# Stepwise replacements in a nanobody against a Telmatocola sphagniphila sigma-70 region 2 protein

The surface covered by the starting nanobody (VHH) was a largely helical face of the RNA polymerase sigma-70 region 2 domain-containing protein from Telmatocola sphagniphila, where a nonpolar patch lay among glutamines and basic residues. All structures and binding effects described here were computed, and none was measured.

Target sequence: MLIPMTVPVSIPVLSLEARQQAFVTILPLLETKARFALRDLASPHDREDAVAEVVALAWEHFRQSRPLPASRFIQQIPLFIATVRQRLSSCPV

Starting nanobody: QVQLQESGGGLVQAGGSLRLSCAASGSIVSEYSTTWYRQAPGKQREWVATMNDDEQKVYASSVEGRFTLSRDNAKNTVYLQMNSLKPEDTAVYYCNLFFGIDDYWGQGTQVTVSS

A model of the two together, with the target as the first chain:
């Protein structure tokens, strides 16, 4: 069989899009929890930077792992926040 | 409804140790993330340490190596072991449990470290 299928089916693209869409559904909760927890930072700019870092860290875990039920992933939010806090306390910034 | 009781605080000499407990009713602590905060008089509340339901742990740099989180599932209790205590560790310590979208807080327990 030397004639390949010429019509591409973007099944991996649809799977990636489905994962991104699933992450978007939890994003408001993640941001809300991160902003509330990080309100003790004195600078609003540092707070928003830290929130963005929490989101980035969460996305890296979400996209690399097998999909978890949303309820299981939500349970990891405090650890993502704590990881960012530890980075802040370890770096003199 | 989930109810938390912190205990184990007290007065201790510098260099000493205390173990704080966070006991829960109405919930199973192994399903929660646990965070300890502390607040000294006139200061903002400070994050101390966090443990998730899988017992991964993260500590503030000011306490790392001295404080240890652990959990006893049979007693439904989370512990904060505090060693090599310093006067700057003096504060009210608060336990927070997180499950779903809800946070639950205890009333706090006083830790006083004298020179």
């Amino acid at each position: 069989m030397l004639i390949p299928m010429t019509v591409p089916v973007s099944i991996p693209v649809l799977s990636l899009e489905a994962r991104q869409q699933a992450f978007v559904t939890i994003l408001p909760l993640l941001e809300t929890k991160a902003r509330f927890a990080l309100r003790d930072l004195a600078s609003p700019h540092d707070r928003e930077d830290a929130v963005a870092e929490v989101v980035a860290l969460a996305w890296e875990h979400f996209r690399q792992s097998r999909p978890l039920p949303a309820s299981r992933f939500i349970q990891q939010i405090p650890l993502f926040i704590a990881t960012v806090r530890q980075r802040l306390s370890s770096c003199p910034v | 409804q989930v109810q938390l009781q912190e205990s184990g605080g007290g007065l201790v000499q510098a260099g000493g140790s205390l173990r704080l407990s966070c006991a829960a009713s109405g919930s199973i602590v192994s399903e929660y993330s646990t965070t300890w905060y502390r607040q000294a008089p006139g200061k903002q509340r400070e994050w101390v340490a966090t443990m998730n339901d899988d017992e991964q742990k993260v500590y503030a740099s000011s306490v790392e190596g001295r404080f240890t989180l652990s959990r006893d599932n049979a007693k439904n209790t989370v512990y904060l072991q505090m060693n090599s205590l310093k006067p700057e560790d003096t504060a009210v310590y608060y336990c927070n449990l997180f499950f779903g979208i809800d946070d639950y807080w205890g009333q706090g327990t006083q830790v006083t470290v004298s020179s």

Residues were numbered sequentially along each chain, without an antibody numbering scheme. Target Pro78, Leu79 and Ala82 formed the nonpolar patch, which was met by the binder's three variable loops (CDR1 to CDR3) and its framework Trp47. CDR3 also reached target Leu29, Lys33, Ile74 and Gln75. Each step was made on, and compared with, the best design so far, called the working design.

## Step 1: F99Y+I101P

In the binder's CDR3, Phe99 rested against target Gln75, while Ile101 touched target Leu29 and made a backbone hydrogen bond to target Lys33. According to the prediction, F99Y+I101P made the binder better at holding the target, and both replacements were kept.

Tyr99 and Pro101 preserved those contacts. Binder Gly100 gained a backbone hydrogen bond to target Gln75, although binder Phe98 left target Ile74. Proline restricts backbone motion and may have favored a suitable loop shape, but neither replacement was tested alone.

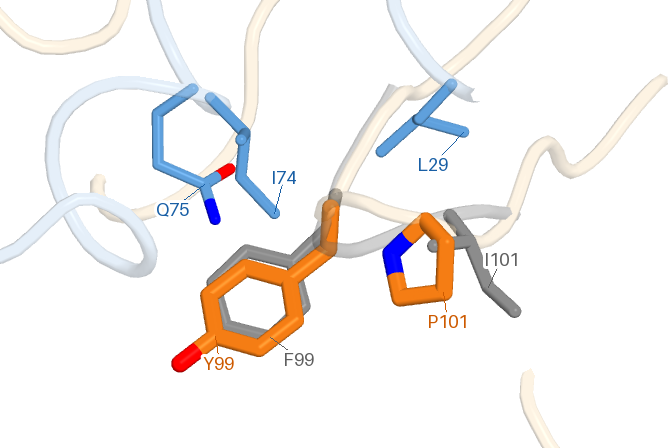
F99Y+I101P with target Leu29, Ile74 and Gln75, showing old side chains in gray, new ones in orange and target residues in blue. Each close-up shows one of several predicted models, with close polar atoms joined by dashes; the text counts only contacts that most of the models share.

## Step 2: Y99N+P101Y

The same binder positions were replaced again, with Tyr99 lying against target Gln75 and Pro101 engaging target Leu29 and Lys33. The pair was predicted to make the binder bind worse and was discarded.

Asn99 only grazed target Ser71 and Gln75, and Tyr101 only grazed Ser71. The hydrogen bond from binder Gly100 also disappeared. New CDR2 contacts, including a salt bridge from binder Asp53 to target Arg72, apparently could not offset the looser CDR3.

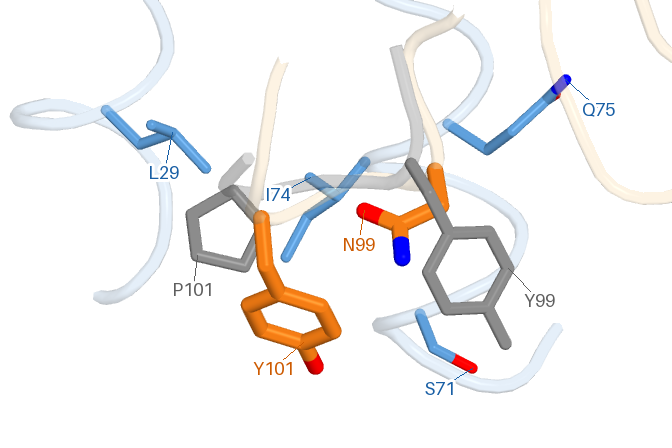
Y99N+P101Y with target Leu29, Ser71, Ile74 and Gln75.

## Step 3: S33N

Binder Ser33, in CDR1, hydrogen-bonded to the backbone of target Gln75 and touched target Pro78. Carrying S33N, the binder was modelled to bind worse than the working design, so serine stayed.

Asn33 made the same contacts, but the hydrogen bonds from binder Gly100 to target Gln75 and from binder Asp53 to target Gln76 were lost. Binder Arg45 also approached the similarly charged target Arg85. Although other polar contacts formed, the longer side chain probably disturbed the surrounding fit.

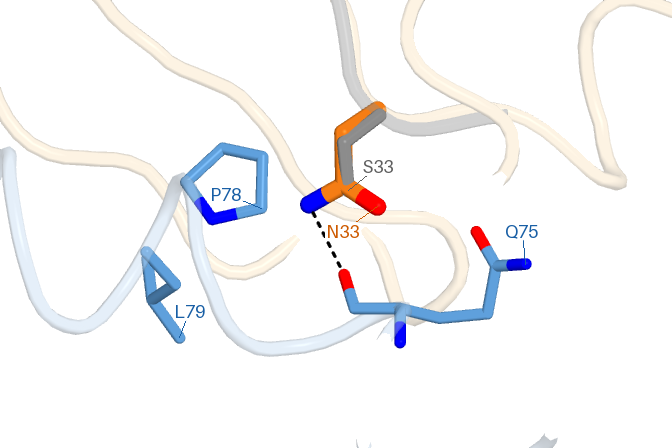
S33N with target Gln75, Pro78 and Leu79.

## Step 4: I28V

Binder Ile28, in CDR1, had no consistent contact with the target. For the I28V variant, binding was expected to be on par with the working design's, and isoleucine was retained. Val28 also stayed clear of the target, which probably explained why removing one carbon mattered little.

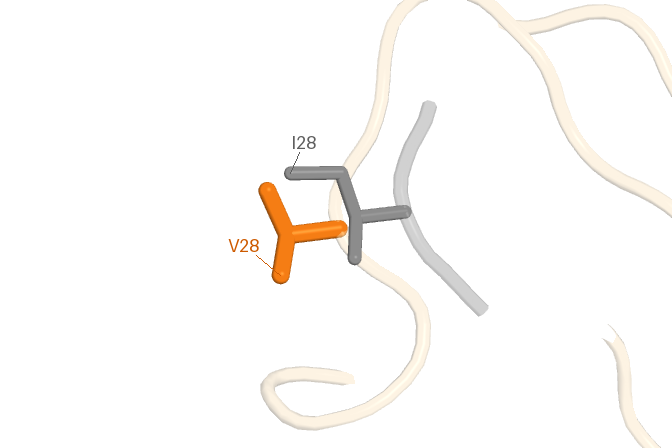
I28V, with no target residue close enough to be drawn.

## Step 5: Y32S

Binder Tyr32, also in CDR1, made no lasting target contact. With Y32S, predicted binding improved, and the replacement joined the working design.

Ser32 merely brushed target Gln75. Elsewhere, binder Val58 gained contact with target Leu79, while binder Tyr99 moved off target Gln75. Removing the bulky ring may have let the loops settle differently, since the serine's own contact hardly explained the gain.

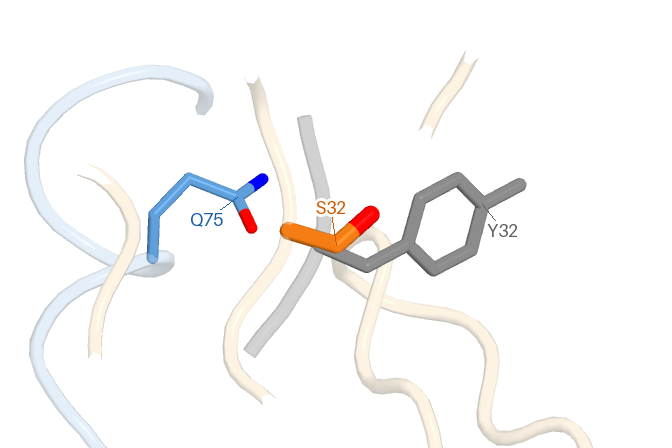
Y32S with target Gln75.

## Step 6: T35Q+F98V

Binder Thr35, in CDR1, lightly touched target Pro78, and binder Phe98 lay against target Lys33 and Pro78. According to the prediction, T35Q+F98V made the binder far worse at holding the target, and the pair was dropped.

Gln35 remained a marginal contact. Val98 kept Pro78 but no longer reached Lys33, and binder Pro101 lost target Leu29. Valine was plausibly too short to span both residues as the phenyl ring had, although Gln35 may have shared responsibility.

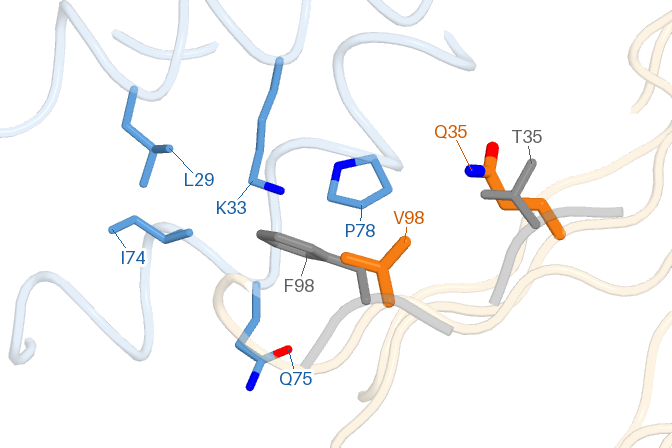
T35Q+F98V with target Leu29, Lys33, Ile74, Gln75 and Pro78.

## Step 7: F98Y+P101L

Binder Phe98 bridged target Lys33 and Pro78, and binder Pro101 touched target Leu29. F98Y+P101L was computed to make the binder bind worse and was not adopted.

Tyr98 kept both contacts and added target Ile74 and Gln75, while Leu101 met Ile74 instead of Leu29. Broader contact therefore brought no benefit. A partly buried hydroxyl or the loss of proline's rigidity could have been costly, but the two were not separated.

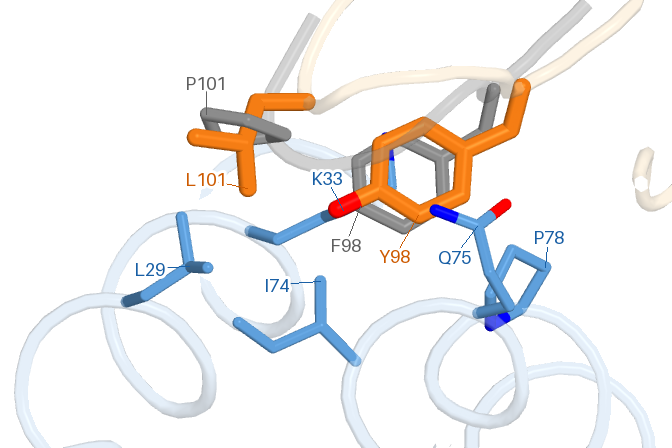
F98Y+P101L with target Leu29, Lys33, Ile74, Gln75 and Pro78.

## Step 8: T35R

Binder Thr35, at the edge of target Pro78, was next replaced alone. Carrying T35R, the binder was predicted to bind worse than the working design, and threonine remained.

Arg35 made fuller contact with Pro78, and polar contacts appeared elsewhere, including a salt bridge from binder Asp54 to target Arg72. These gains did not explain the result. A large charged group may have been poorly accommodated beside the nonpolar patch.

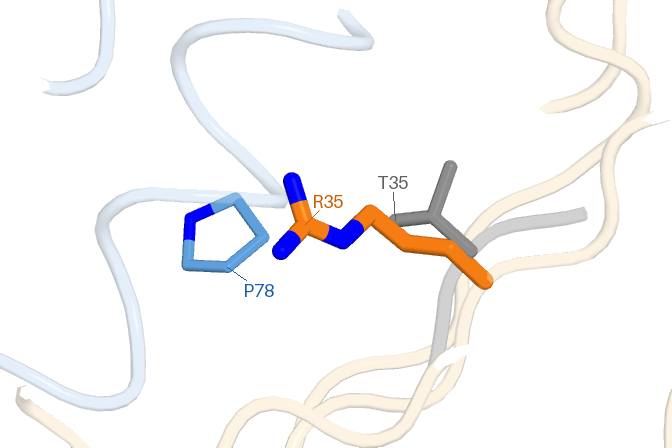
T35R with target Pro78.

## Step 9: I28V

Binder Ile28, still without a steady target contact, was replaced again, now in the presence of Ser32. For this variant, binding was expected to match the working design's, and it was not carried forward. Val28 again formed no steady contact, consistent with a position outside the interface.

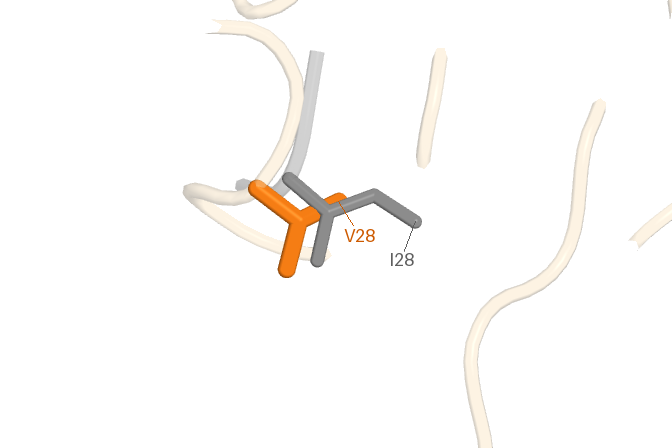
I28V, with no target residue near enough to appear.

## Step 10: Q56F+P101V

Binder Gln56, in CDR2, rested on target Leu79, and binder Pro101 on target Leu29. With Q56F+P101V, predicted binding held about level, and the working design was unchanged.

Phe56 kept Leu79 and reached target Ile3 and Pro4, while binder Asp54 engaged target Thr6 and Arg72. Val101 only skimmed target Leu29, Lys33 and Ile74. Gains in CDR2 may have cancelled a loss in CDR3, or both replacements may have been nearly neutral.

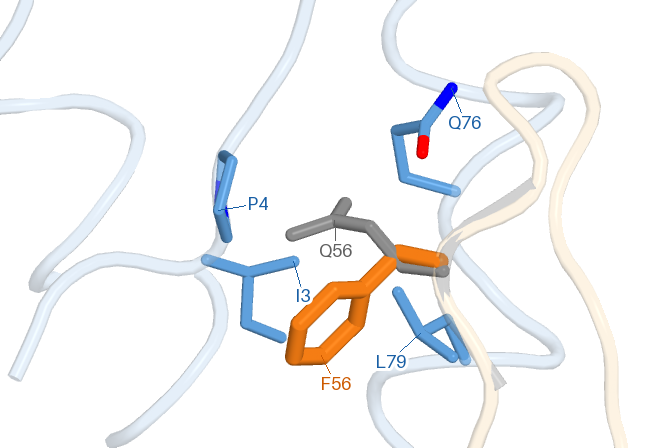
Q56F with target Ile3, Pro4, Gln76 and Leu79.

## Step 11: D53V+F98N

Binder Asp53, in CDR2, hydrogen-bonded to target Gln76, and binder Phe98 covered target Lys33 and Pro78. According to the prediction, D53V+F98N left the binder far worse at holding the target, and it was rejected.

Val53 traded the hydrogen bond for contact with target Gln75, and Asn98 retained only Pro78. Binder Val58 lost target Leu79, and binder Gly100 lost its bond to Gln75. As in step 6, a large loss accompanied removal of the ring at position 98, which implicated that change without isolating it.

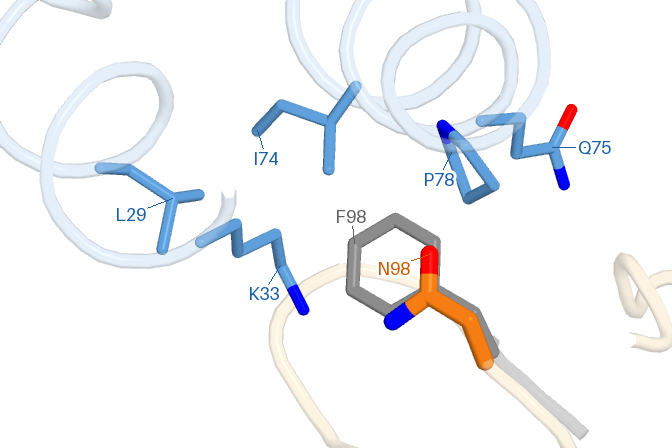
F98N with target Leu29, Lys33, Ile74, Gln75 and Pro78.

## Step 12: D103N

Binder Asp103, in CDR3, formed a salt bridge with target Lys33. D103N was modelled to make the binder bind worse, so aspartate was kept.

Asn103 still hydrogen-bonded to Lys33. Because asparagine has nearly the shape of aspartate but is neutral, the negative charge itself appeared to matter opposite this lysine.

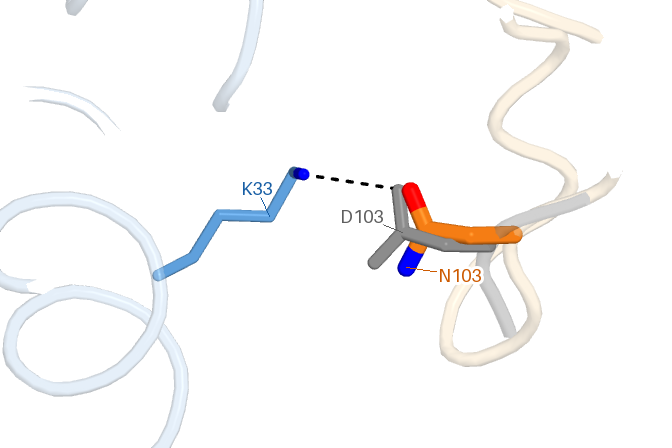
D103N with target Lys33.

## Step 13: T50M+D53S

In the binder's CDR2, Thr50 touched target Pro78 and Ala82, and Asp53 hydrogen-bonded to target Gln76. Carrying T50M+D53S, the binder was predicted to bind better than the working design and took its place.

Met50 covered target Leu79 as well as Pro78 and Ala82, whereas Ser53 made no steady contact. In the binder's framework, Tyr37 met target Phe36 and Ala37, and Gln44 hydrogen-bonded to target Arg39. Binder Ser33 and Asn52 lost their hydrogen bonds to the target, and Asn52 left Leu79. The long, flexible methionine probably suited the nonpolar patch, although its share could not be separated from that of Ser53.

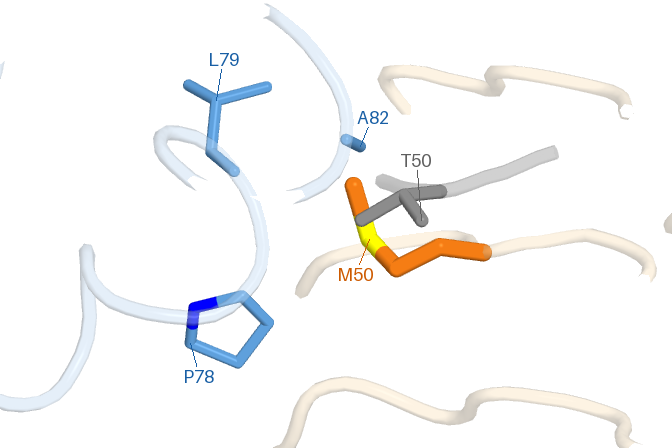
T50M with target Pro78, Leu79 and Ala82.

## Step 14: G100Q

Binder Gly100 made a backbone hydrogen bond to target Gln75. For the G100Q variant, binding was expected to be far weaker than the working design's, and glycine stayed.

Gln100 lay against target Ile74 and Gln75 without that bond. The framework contacts of binder Tyr37 and Gln44 vanished, and binder Arg45 neared the likewise positive target Arg39. Glycine permits close approaches and unusual backbone angles, so a side chain here may have changed how the whole binder was seated.

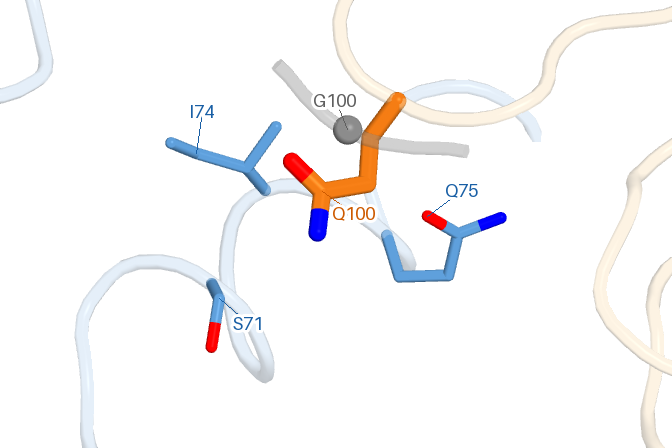
G100Q with target Ser71, Ile74 and Gln75.

## Step 15: G100A+P101A

Binder Gly100 was bonded to target Gln75, and binder Pro101 by now rested on target Ile74. With G100A+P101A, predicted binding worsened greatly, and neither replacement was kept.

Ala100 scarcely reached Gln75, and Ala101 made only glancing contacts with target Leu29, Lys33, Ile74 and Gln75. Binder Tyr37 and Gln44 again lost their partners. Even a methyl group may have been too much at position 100, though proline was removed at the same time.

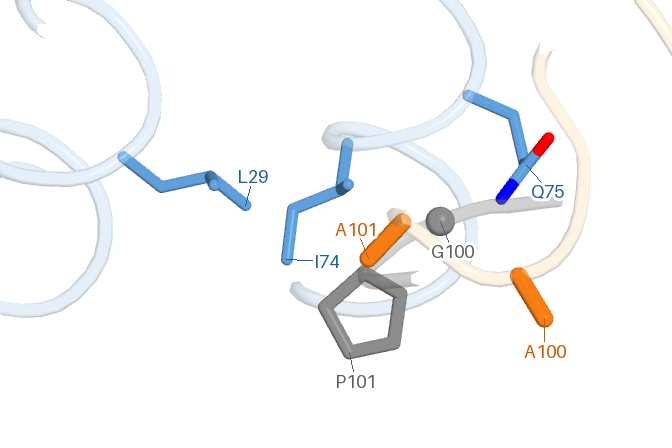
G100A+P101A with target Leu29, Ile74 and Gln75.

## Step 16: M50T+G100D

Binder Met50 covered target Pro78, Leu79 and Ala82, and binder Gly100 held its bond to target Gln75. According to the prediction, M50T+G100D made the binder far worse at holding the target, and the pair was set aside.

Thr50 touched the same residues, and Asp100 kept the backbone bond while touching target Ile74. However, the binder shifted on the target, its Tyr37 and Gln44 contacts were lost, and its Arg45 approached target Arg39. The backbone bond alone thus seemed insufficient without glycine, although the return to threonine may also have contributed.

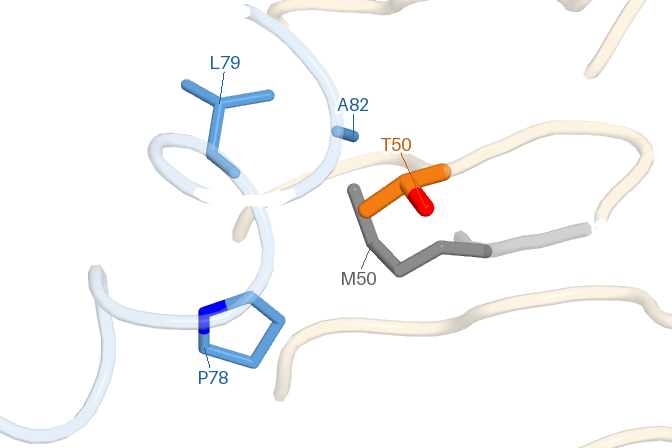
M50T with target Pro78, Leu79 and Ala82.

## Final design: Y32S+T50M+D53S+F99Y+I101P

The working design from step 13 was the best overall and was predicted to bind far better than the starting nanobody, with a confidently modelled interface.

Final sequence: QVQLQESGGGLVQAGGSLRLSCAASGSIVSESSTTWYRQAPGKQREWVAMMNSDEQKVYASSVEGRFTLSRDNAKNTVYLQMNSLKPEDTAVYYCNLFYGPDDYWGQGTQVTVSS

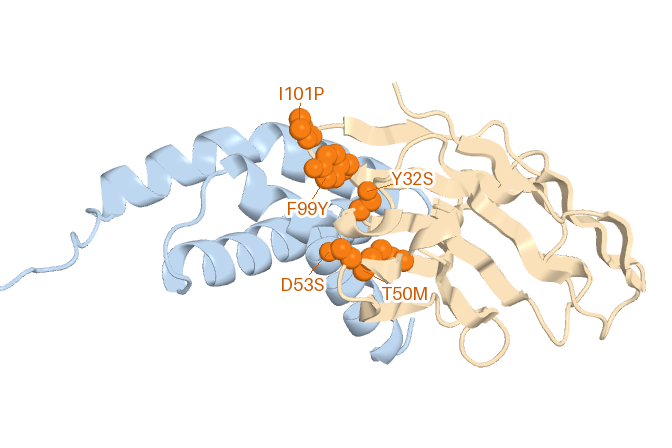
The final complex, with the target in pale blue, the binder in pale orange and side chains that differ from the start as orange spheres.

## What the predictions favored for this target

The predictions favored nonpolar cover over target Pro78, Leu79 and Ala82, supplied by binder Met50 together with Trp47, Val58 and Phe98. Target Lys33 was best served by a negative charge at binder position 103 and a phenyl ring at 98, although position 98 was never varied alone. The favored CDR3 carried Gly100 followed by Pro101, with firmer evidence for the glycine. In CDR1, small side chains were preferred at 32, 33 and 35. The binder's framework also took part, with Tyr37, Arg45 and Trp105 against target Phe36 and Gln44 bonded to target Arg39.

The predictions disfavored every side chain tried at binder position 100, variants lacking the ring at 98, a neutral amide at 103 and larger residues at 33 or 35. Shortening binder Ile28 made little difference. Added local contacts were an unreliable guide, since several variants gained them while their predicted binding fell.